The starting design was a nanobody modelled against the thioredoxin-like protein SkfH from Bacillus subtilis.

Target sequence: MKDEQMLTEWPSHLPWLNQSQNDFTFPSDTYLLLYFWSMSCPNCHQLTDKVLQDIKDMNVKVIGVHVPYIEEEKSMEVVLTYALDRGLAIPIVLDQNYEIVTTCHVQGIPSFCLLSQYGQIITKTMGDVGWDKMLKKIAGL

Starting nanobody: QLQLVESGGGLVQAGGSMRLSCAASRNIADFIMGWHRQAPGKQRELVAKIRGTTTDYADSVKGRFTISRDNTKNTVYLQMNSLKVEDTAVYYCAALSFEELQLYWGQGTQVTVSS

This is the structural model for those sequences.
């Protein structure tokens, strides 16, 4: 039997951009949106801009989860330089060992996982159509 | 830990020039420094970055904008020439530290180019 609850404990060893692991807590008064992406994903480039624009006025905390497709994408310098070039100001966790991806049962990228303040998965969606569905879900909270 | 304060923005006629400054609260010699801009209704886009003496520019500003730095003053500059209406945006200074795994952002300065 698979447990659909997850992330009651955040992996303590993963590297972060724009936030330290010690500063992470589940939000107490809002929801957490995990955005699974890769710098090697061409479709993620345009979708990331849409996601950030769509949620900027919403009461949801967003964390980018970078999922490396190839070994070179595990390089901190490569990912951080990409984040600078794209102006990514949100917290980004580098899922170097696919721990968050696996725990959330993410099947592909881009993907979105909406979590409650207790780390429970409320809904998961994938792709551009999945973002439209997720945005509708967030708006109805 | 690092504060970035932009200055030098304002109103300018198309074809004019303007110089932006970014003062850092501490030594920036080991940072990659950059300028981004955000036009109304758009996401931030990279305008220019500098690492050591190596510079890189967005295609839309090549030949018109120049990024430079003065490490003794902890300051980064963006010289903007031949300004166009489409250069209208809030301009942000950015600093990337690999040691700290951190991007730092300033508050931004408005640049408005009128026709």
């Amino acid at each position: 039997m698979k447990d659909e609850q997850m992330l009651t404990e955040w992996p303590s060893h993963l590297p972060w951009l724009n936030q330290s692991q010690n500063d992470f807590t589940f939000p107490s008064d809002t929801y957490l949106l995990l955005y699974f992406w890769s710098m090697s994903c061409p479709n993620c480039h345009q979708l990331t801009d849409k996601v950030l624009q769509d949620i900027k006025d919403m009461n949801v905390k967003v964390i980018g989860v970078h999922v490396p497709y190839i070994e070179e994408e595990k390089s901190m310098e490569v990912v951080l330089t990409y984040a600078l070039d794209r102006g990514l100001a949100i917290p980004i966790v580098l899922d170097q060992n696919y721990e968050i991806v696996t725990t959330c049962h993410v099947q592909g990228i881009p993907s979105f996982c909406l979590l409650s303040q207790y780390g429970q998965i409320i809904t998961k969606t994938m792709g551009d159509v999945g973002w439209d569905k997720m945005l509708k879900k967030i708006a109805g909270l | 830990q690092l504060q970035l304060v932009e200055s030098g923005g304002g109103l300018v006629q198309a074809g004019g020039s303007m110089r932006l400054s970014c003062a850092a609260s501490r030594n920036i010699a080991d940072f990659i420094m950059g300028w981004h801009r955000q036009a109304p209704g758009k996401q931030r886009e990279l305008v220019a970055k500098i690492r050591g003496t190596t510079t890189d520019y967005a295609d839309s500003v090549k030949g018109r904008f120049t990024i430079s730095r003065d490490n003794t003053k902890n300051t980064v500059y963006l010289q903007m020439n031949s300004l166009k209406v489409e250069d209208t945006a809030v301009y942000y200074c950015a600093a990337l530290s690999f040691e700290e795994l951190q991007l730092y952002w300033g508050q931004g300065t408005q640049v408005t180019v009128s026709s």

It sat along the target helix spanning M76 to R86. Its CDR3 covered target M76, L80, A83 and L84 and reached the loop residue N18. Binder I32 and H36 also met target L84, while binder K49 and R51 formed salt bridges with target D85 and E77, respectively. All structures and binding effects here were computed, not measured. Numbering is sequential along each chain, not an antibody scheme, and all substitutions were in the binder.

## Candidate 1: position 103

The first substitution was L to A at position 103, where leucine rested on target A83 and L84 and its backbone hydrogen-bonded to N18. Binding-wise, the variant was predicted to be impaired, and the starting design remained the current lead. Alanine kept the bond but lost the packing, probably being too short to reach the helix.

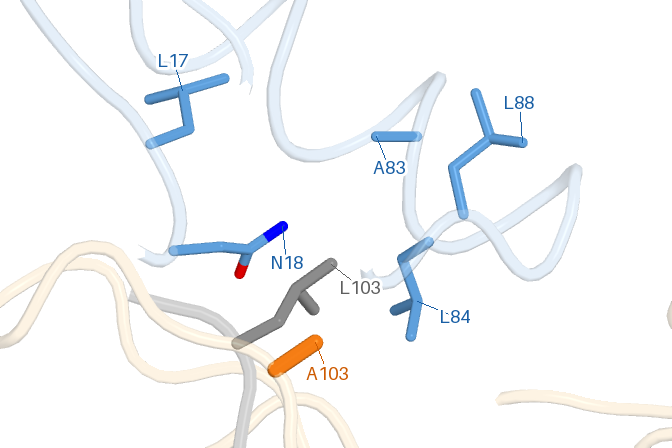
L to A at position 103, with the old side chain gray, the new one orange and target residues, including N18, A83 and L84, blue. Dashes in these pictures mark polar contacts in a single prediction; only those that persist from model to model count as bonds in the text.

## Candidate 2: position 102

Next came Q to N at position 102, shortening a side chain that lay against target N18. The variant showed improved predicted binding and became the current lead. Asparagine only grazed target L80. Binder L101 gained packing on L80 and binder Q43 a hydrogen bond to target Q53, while binder L103 lost its N18 bond. The benefit may have come from neighbours resettling.

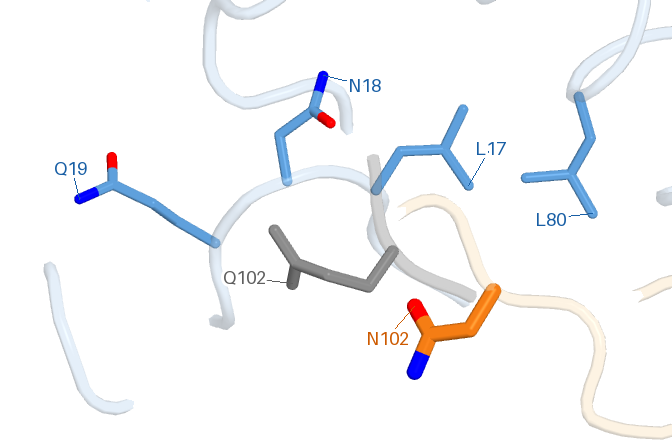
Q to N at position 102, with target N18 and L80.

## Candidate 3: positions 32, 101 and 103

This combined I to Y at position 32, L to F at 101 and L to N at 103. The old residues together covered target M76, L80, A83 and L84. In the computational screen, the combination was predicted to weaken binding greatly. No reliable pose emerged, so disrupted hydrophobic packing was plausible but untraceable to any one substitution.

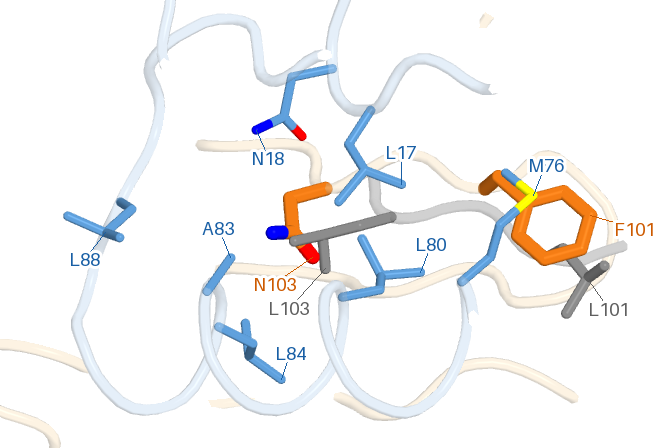
L to N at position 103 and L to F at 101, with target M76, L80 and L84.

## Candidate 4: positions 96, 97 and 98

Here L to Y at position 96 accompanied S to M at 97 and F to R at 98. Leucine had contacted target L80 and L84, serine had brushed L80, and phenylalanine had leaned on E77. Predicted binding was severely impaired. The nanobody could not be placed with confidence; perhaps the added bulk and charge suited this largely apolar face poorly.

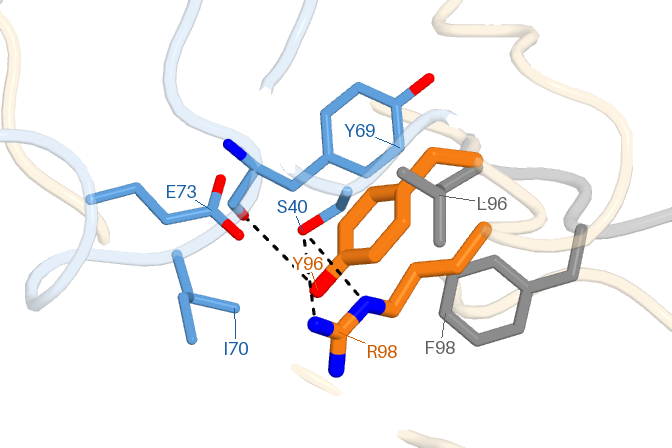
F to R at position 98 and L to Y at 96, with the old binder overlaid on the new pose near target Y69, I70 and E73.

## Candidate 5: positions 29, 31 and 97

The substitutions were A to G at position 29, F to L at 31 and S to N at 97. Only the serine had touched the target, lightly, at L80. The variant showed reduced binding in the prediction. None of the new residues made a persistent contact, and the interface offered no clear explanation.

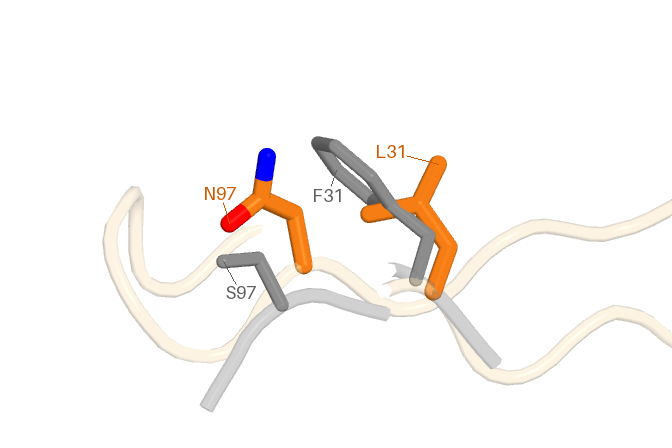
S to N at position 97 and F to L at 31, with no target residue near enough to draw.

## Candidate 6: positions 32, 96 and 97

I to Y at position 32 came with L to S at 96 and S to W at 97. Isoleucine had met target L84, leucine L80 and L84, and serine just the edge of L80. The set was predicted to weaken binding sharply. Without a trustworthy pose, the cause stayed unresolved.

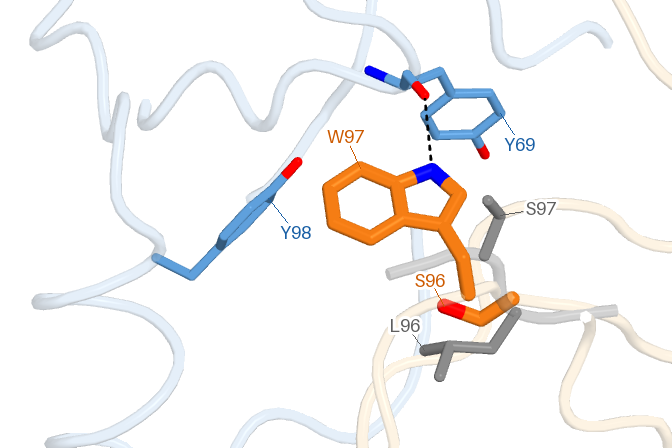
L to S at position 96 and S to W at 97, with the old binder overlaid on the new pose near target Y69 and Y98.

## Candidate 7: position 96

L to A at position 96 trimmed a side chain lying on target L80 and L84. Binding-wise, the variant was predicted to be about unchanged, and candidate 2 stayed the current lead. Alanine still reached both leucines, suggesting that the extra bulk was dispensable.

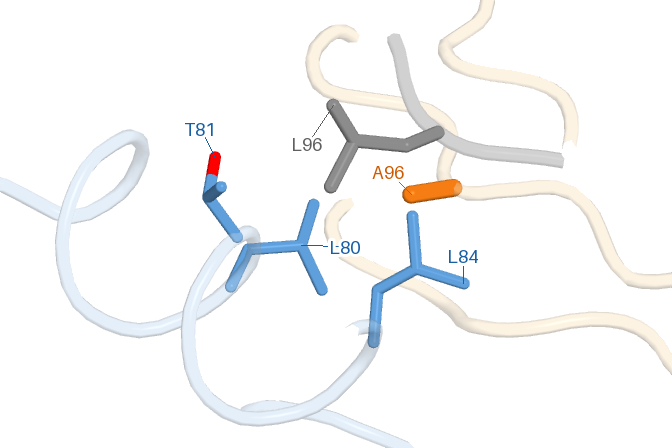
L to A at position 96, with target L80, T81 and L84.

## Candidate 8: position 103

L to I at position 103 reshaped the side chain against target A83 and L84. The variant showed improved modelled binding and became the current lead. Isoleucine kept those contacts, added L80 and restored the backbone hydrogen bond to target N18. Binder L101 also gained a backbone-to-backbone bond with N18. Branching nearer the main chain may have favoured an extended conformation that fitted both helix and loop.

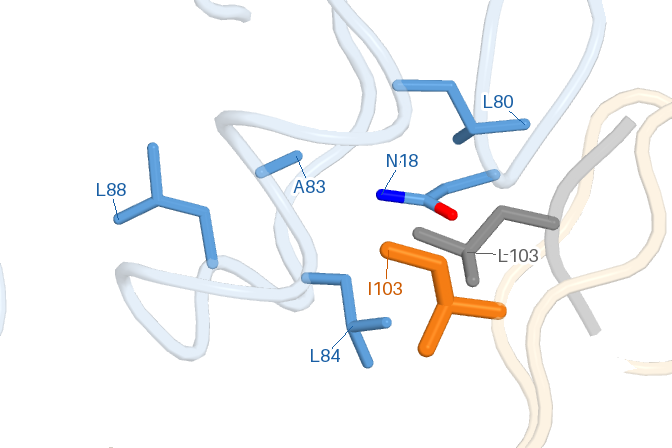
L to I at position 103, with target N18, L80, A83 and L84.

## Candidate 9: positions 33, 96 and 101

This joined M to V at position 33, L to A at 96 and L to Q at 101. Methionine had no lasting target contact, L96 touched target L80 and L84, and L101 lay on target L17 and M76 while pairing with the N18 backbone. The screen predicted stronger binding, and all three substitutions entered the current lead.

V33 likewise made no lasting contact, and A96 kept both partners. Glutamine gave up L17, retained M76 and N18, and added a hydrogen bond to the backbone of target W16. That bond was a plausible contributor, though this candidate alone could not assign credit.

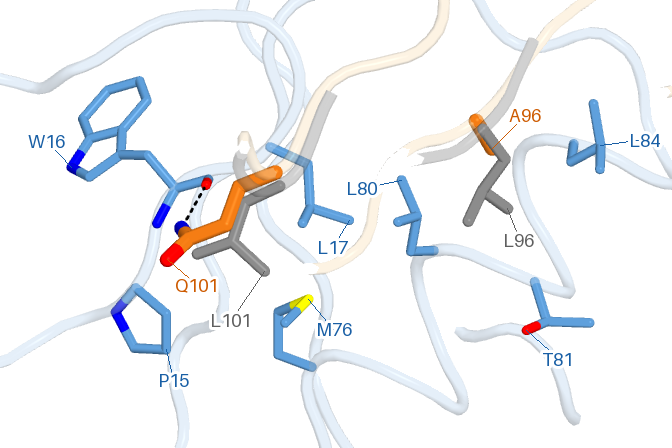
L to Q at position 101 and L to A at 96, with target W16, M76, L80 and L84.

## Candidate 10: position 101

Q to M at position 101 replaced the glutamine that bonded to target W16 and N18 and touched M76. Binding was computed to be impaired. Methionine kept the N18 bond and packed against target L17, M76 and L80, but the broader apolar contact apparently did not repay losing the W16 bond.

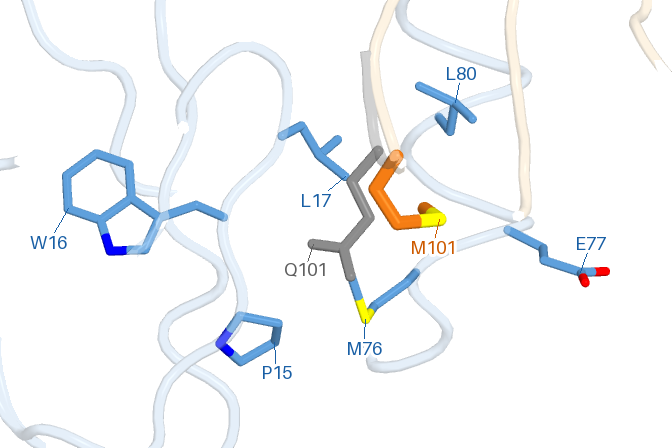
Q to M at position 101, with target W16, L17, M76 and L80.

## Candidate 11: position 101

Q to L at position 101 put the original residue back in place of the glutamine bridging target W16, N18 and M76. The variant showed reduced predicted binding. Leucine regained target L17 but lost the W16 bond. With V33 and A96 retained, this isolated glutamine as a contributor to candidate 9, probably through its amide.

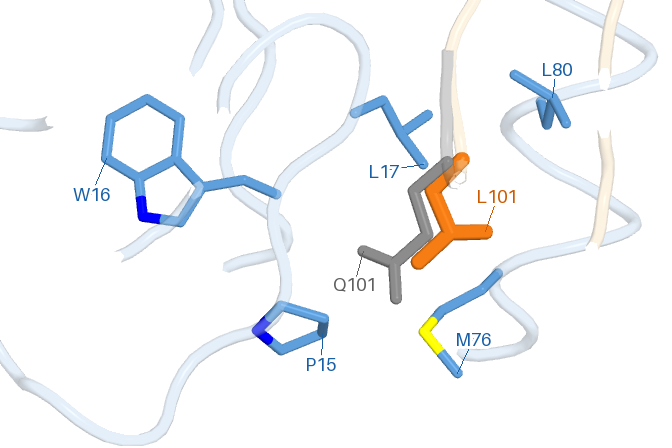
Q to L at position 101, with target W16, L17 and M76.

## Candidate 12: position 101

Q to V at position 101 set a short, branched residue where glutamine had met target W16, N18 and M76. The substitution was predicted to weaken binding greatly. Valine touched target L17 and M76 but made neither hydrogen bond, which may explain a larger penalty than with methionine or leucine.

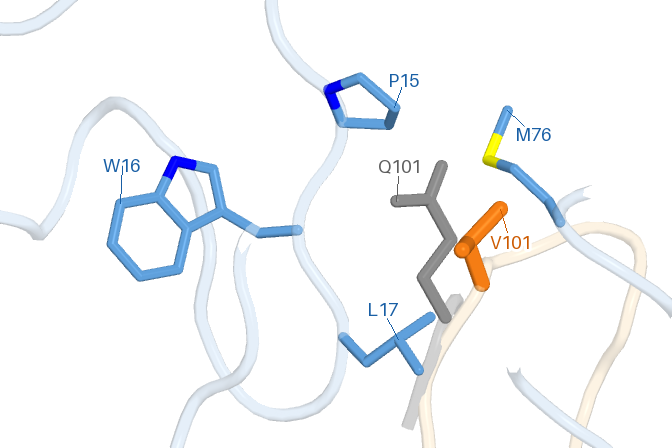
Q to V at position 101, with target W16, L17 and M76.

## Candidate 13: position 103

I to L at position 103 replaced the isoleucine that covered target L80, A83 and L84 and bonded to N18. Binding-wise, the variant was predicted to be heavily impaired. Leucine lost L80 and the N18 bond, and binder Q101 lost both its loop bonds, although binder N102 gained one to N18. Isoleucine's shape therefore seemed to help position the glutamine.

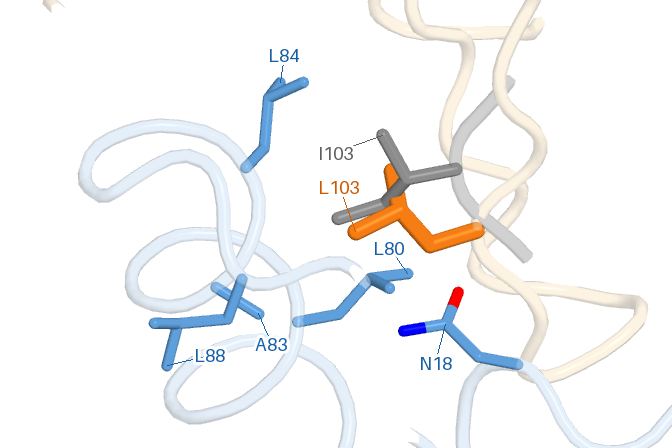
I to L at position 103, with target N18, L80, A83 and L84.

## Candidate 14: position 98

F to M at position 98 exchanged a ring resting on target M76, E77 and L80 for a flexible chain. The variant showed essentially unchanged computed binding, and the current lead kept phenylalanine. Methionine reached the same residues, so aromaticity appeared unnecessary.

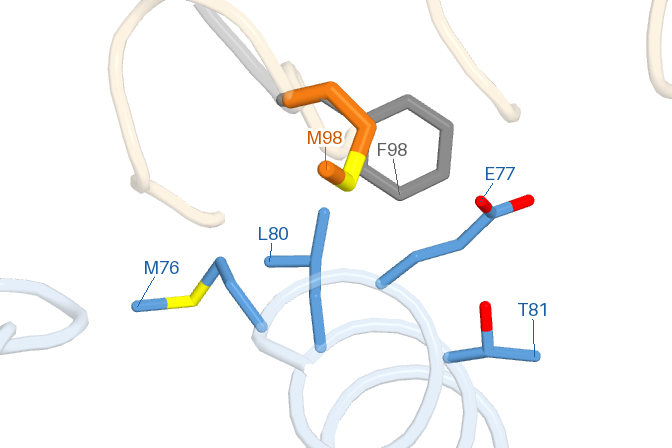
F to M at position 98, with target M76, E77 and L80.

## Candidate 15: positions 96, 101 and 102

A to L at position 96, Q to L at 101 and N to Q at 102 reinstated starting residues. Alanine had contacted target L80 and L84, glutamine had engaged W16, N18 and M76, and asparagine had skimmed N18 and L80. Together they were predicted to weaken binding. L96 kept the same partners, L101 packed against target P15, W16 and M76, and Q102 met N18. Losing the W16 bond and binder I103's contact with L80 probably contributed.

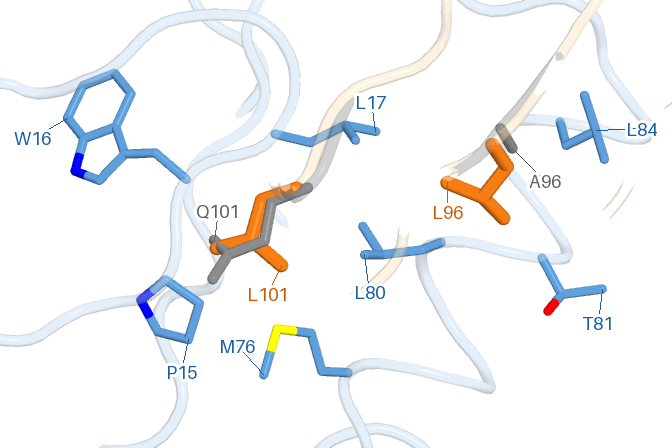
Q to L at position 101 and A to L at 96, with target W16, M76, L80 and L84.

## What the predictions favoured

Candidate 9 was the best overall, with a confidently modelled interface and far better predicted binding than the start. It carried V33, A96, Q101, N102 and I103.

Final nanobody: QLQLVESGGGLVQAGGSMRLSCAASRNIADFIVGWHRQAPGKQRELVAKIRGTTTDYADSVKGRFTISRDNTKNTVYLQMNSLKVEDTAVYYCAAASFEEQNIYWGQGTQVTVSS

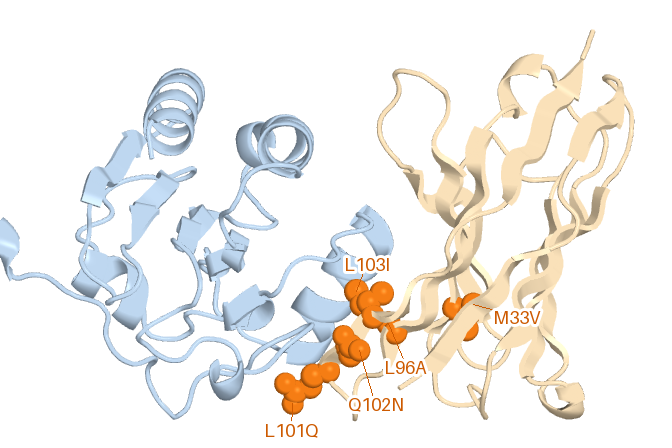
The final complex, with the target pale blue, the binder pale orange and side chains differing from the start as orange spheres.

The predictions favoured a binder that covered the target's apolar M76, L80, A83 and L84 while hydrogen-bonding to the W16 to N18 loop. That meant isoleucine at binder position 103, glutamine's amide at 101 and asparagine over glutamine at 102. Position 96 accepted alanine or leucine, and 98 phenylalanine or methionine; V33 was never tested alone. Binder I32 and H36 on target L84, binder L46 and K49 on D85, and binder W105 on G87 persisted from the start, their individual worth untested.

The predictions argued against methionine, leucine or valine at 101, alanine or leucine at 103, and several drastic changes of size or polarity at once against the helix.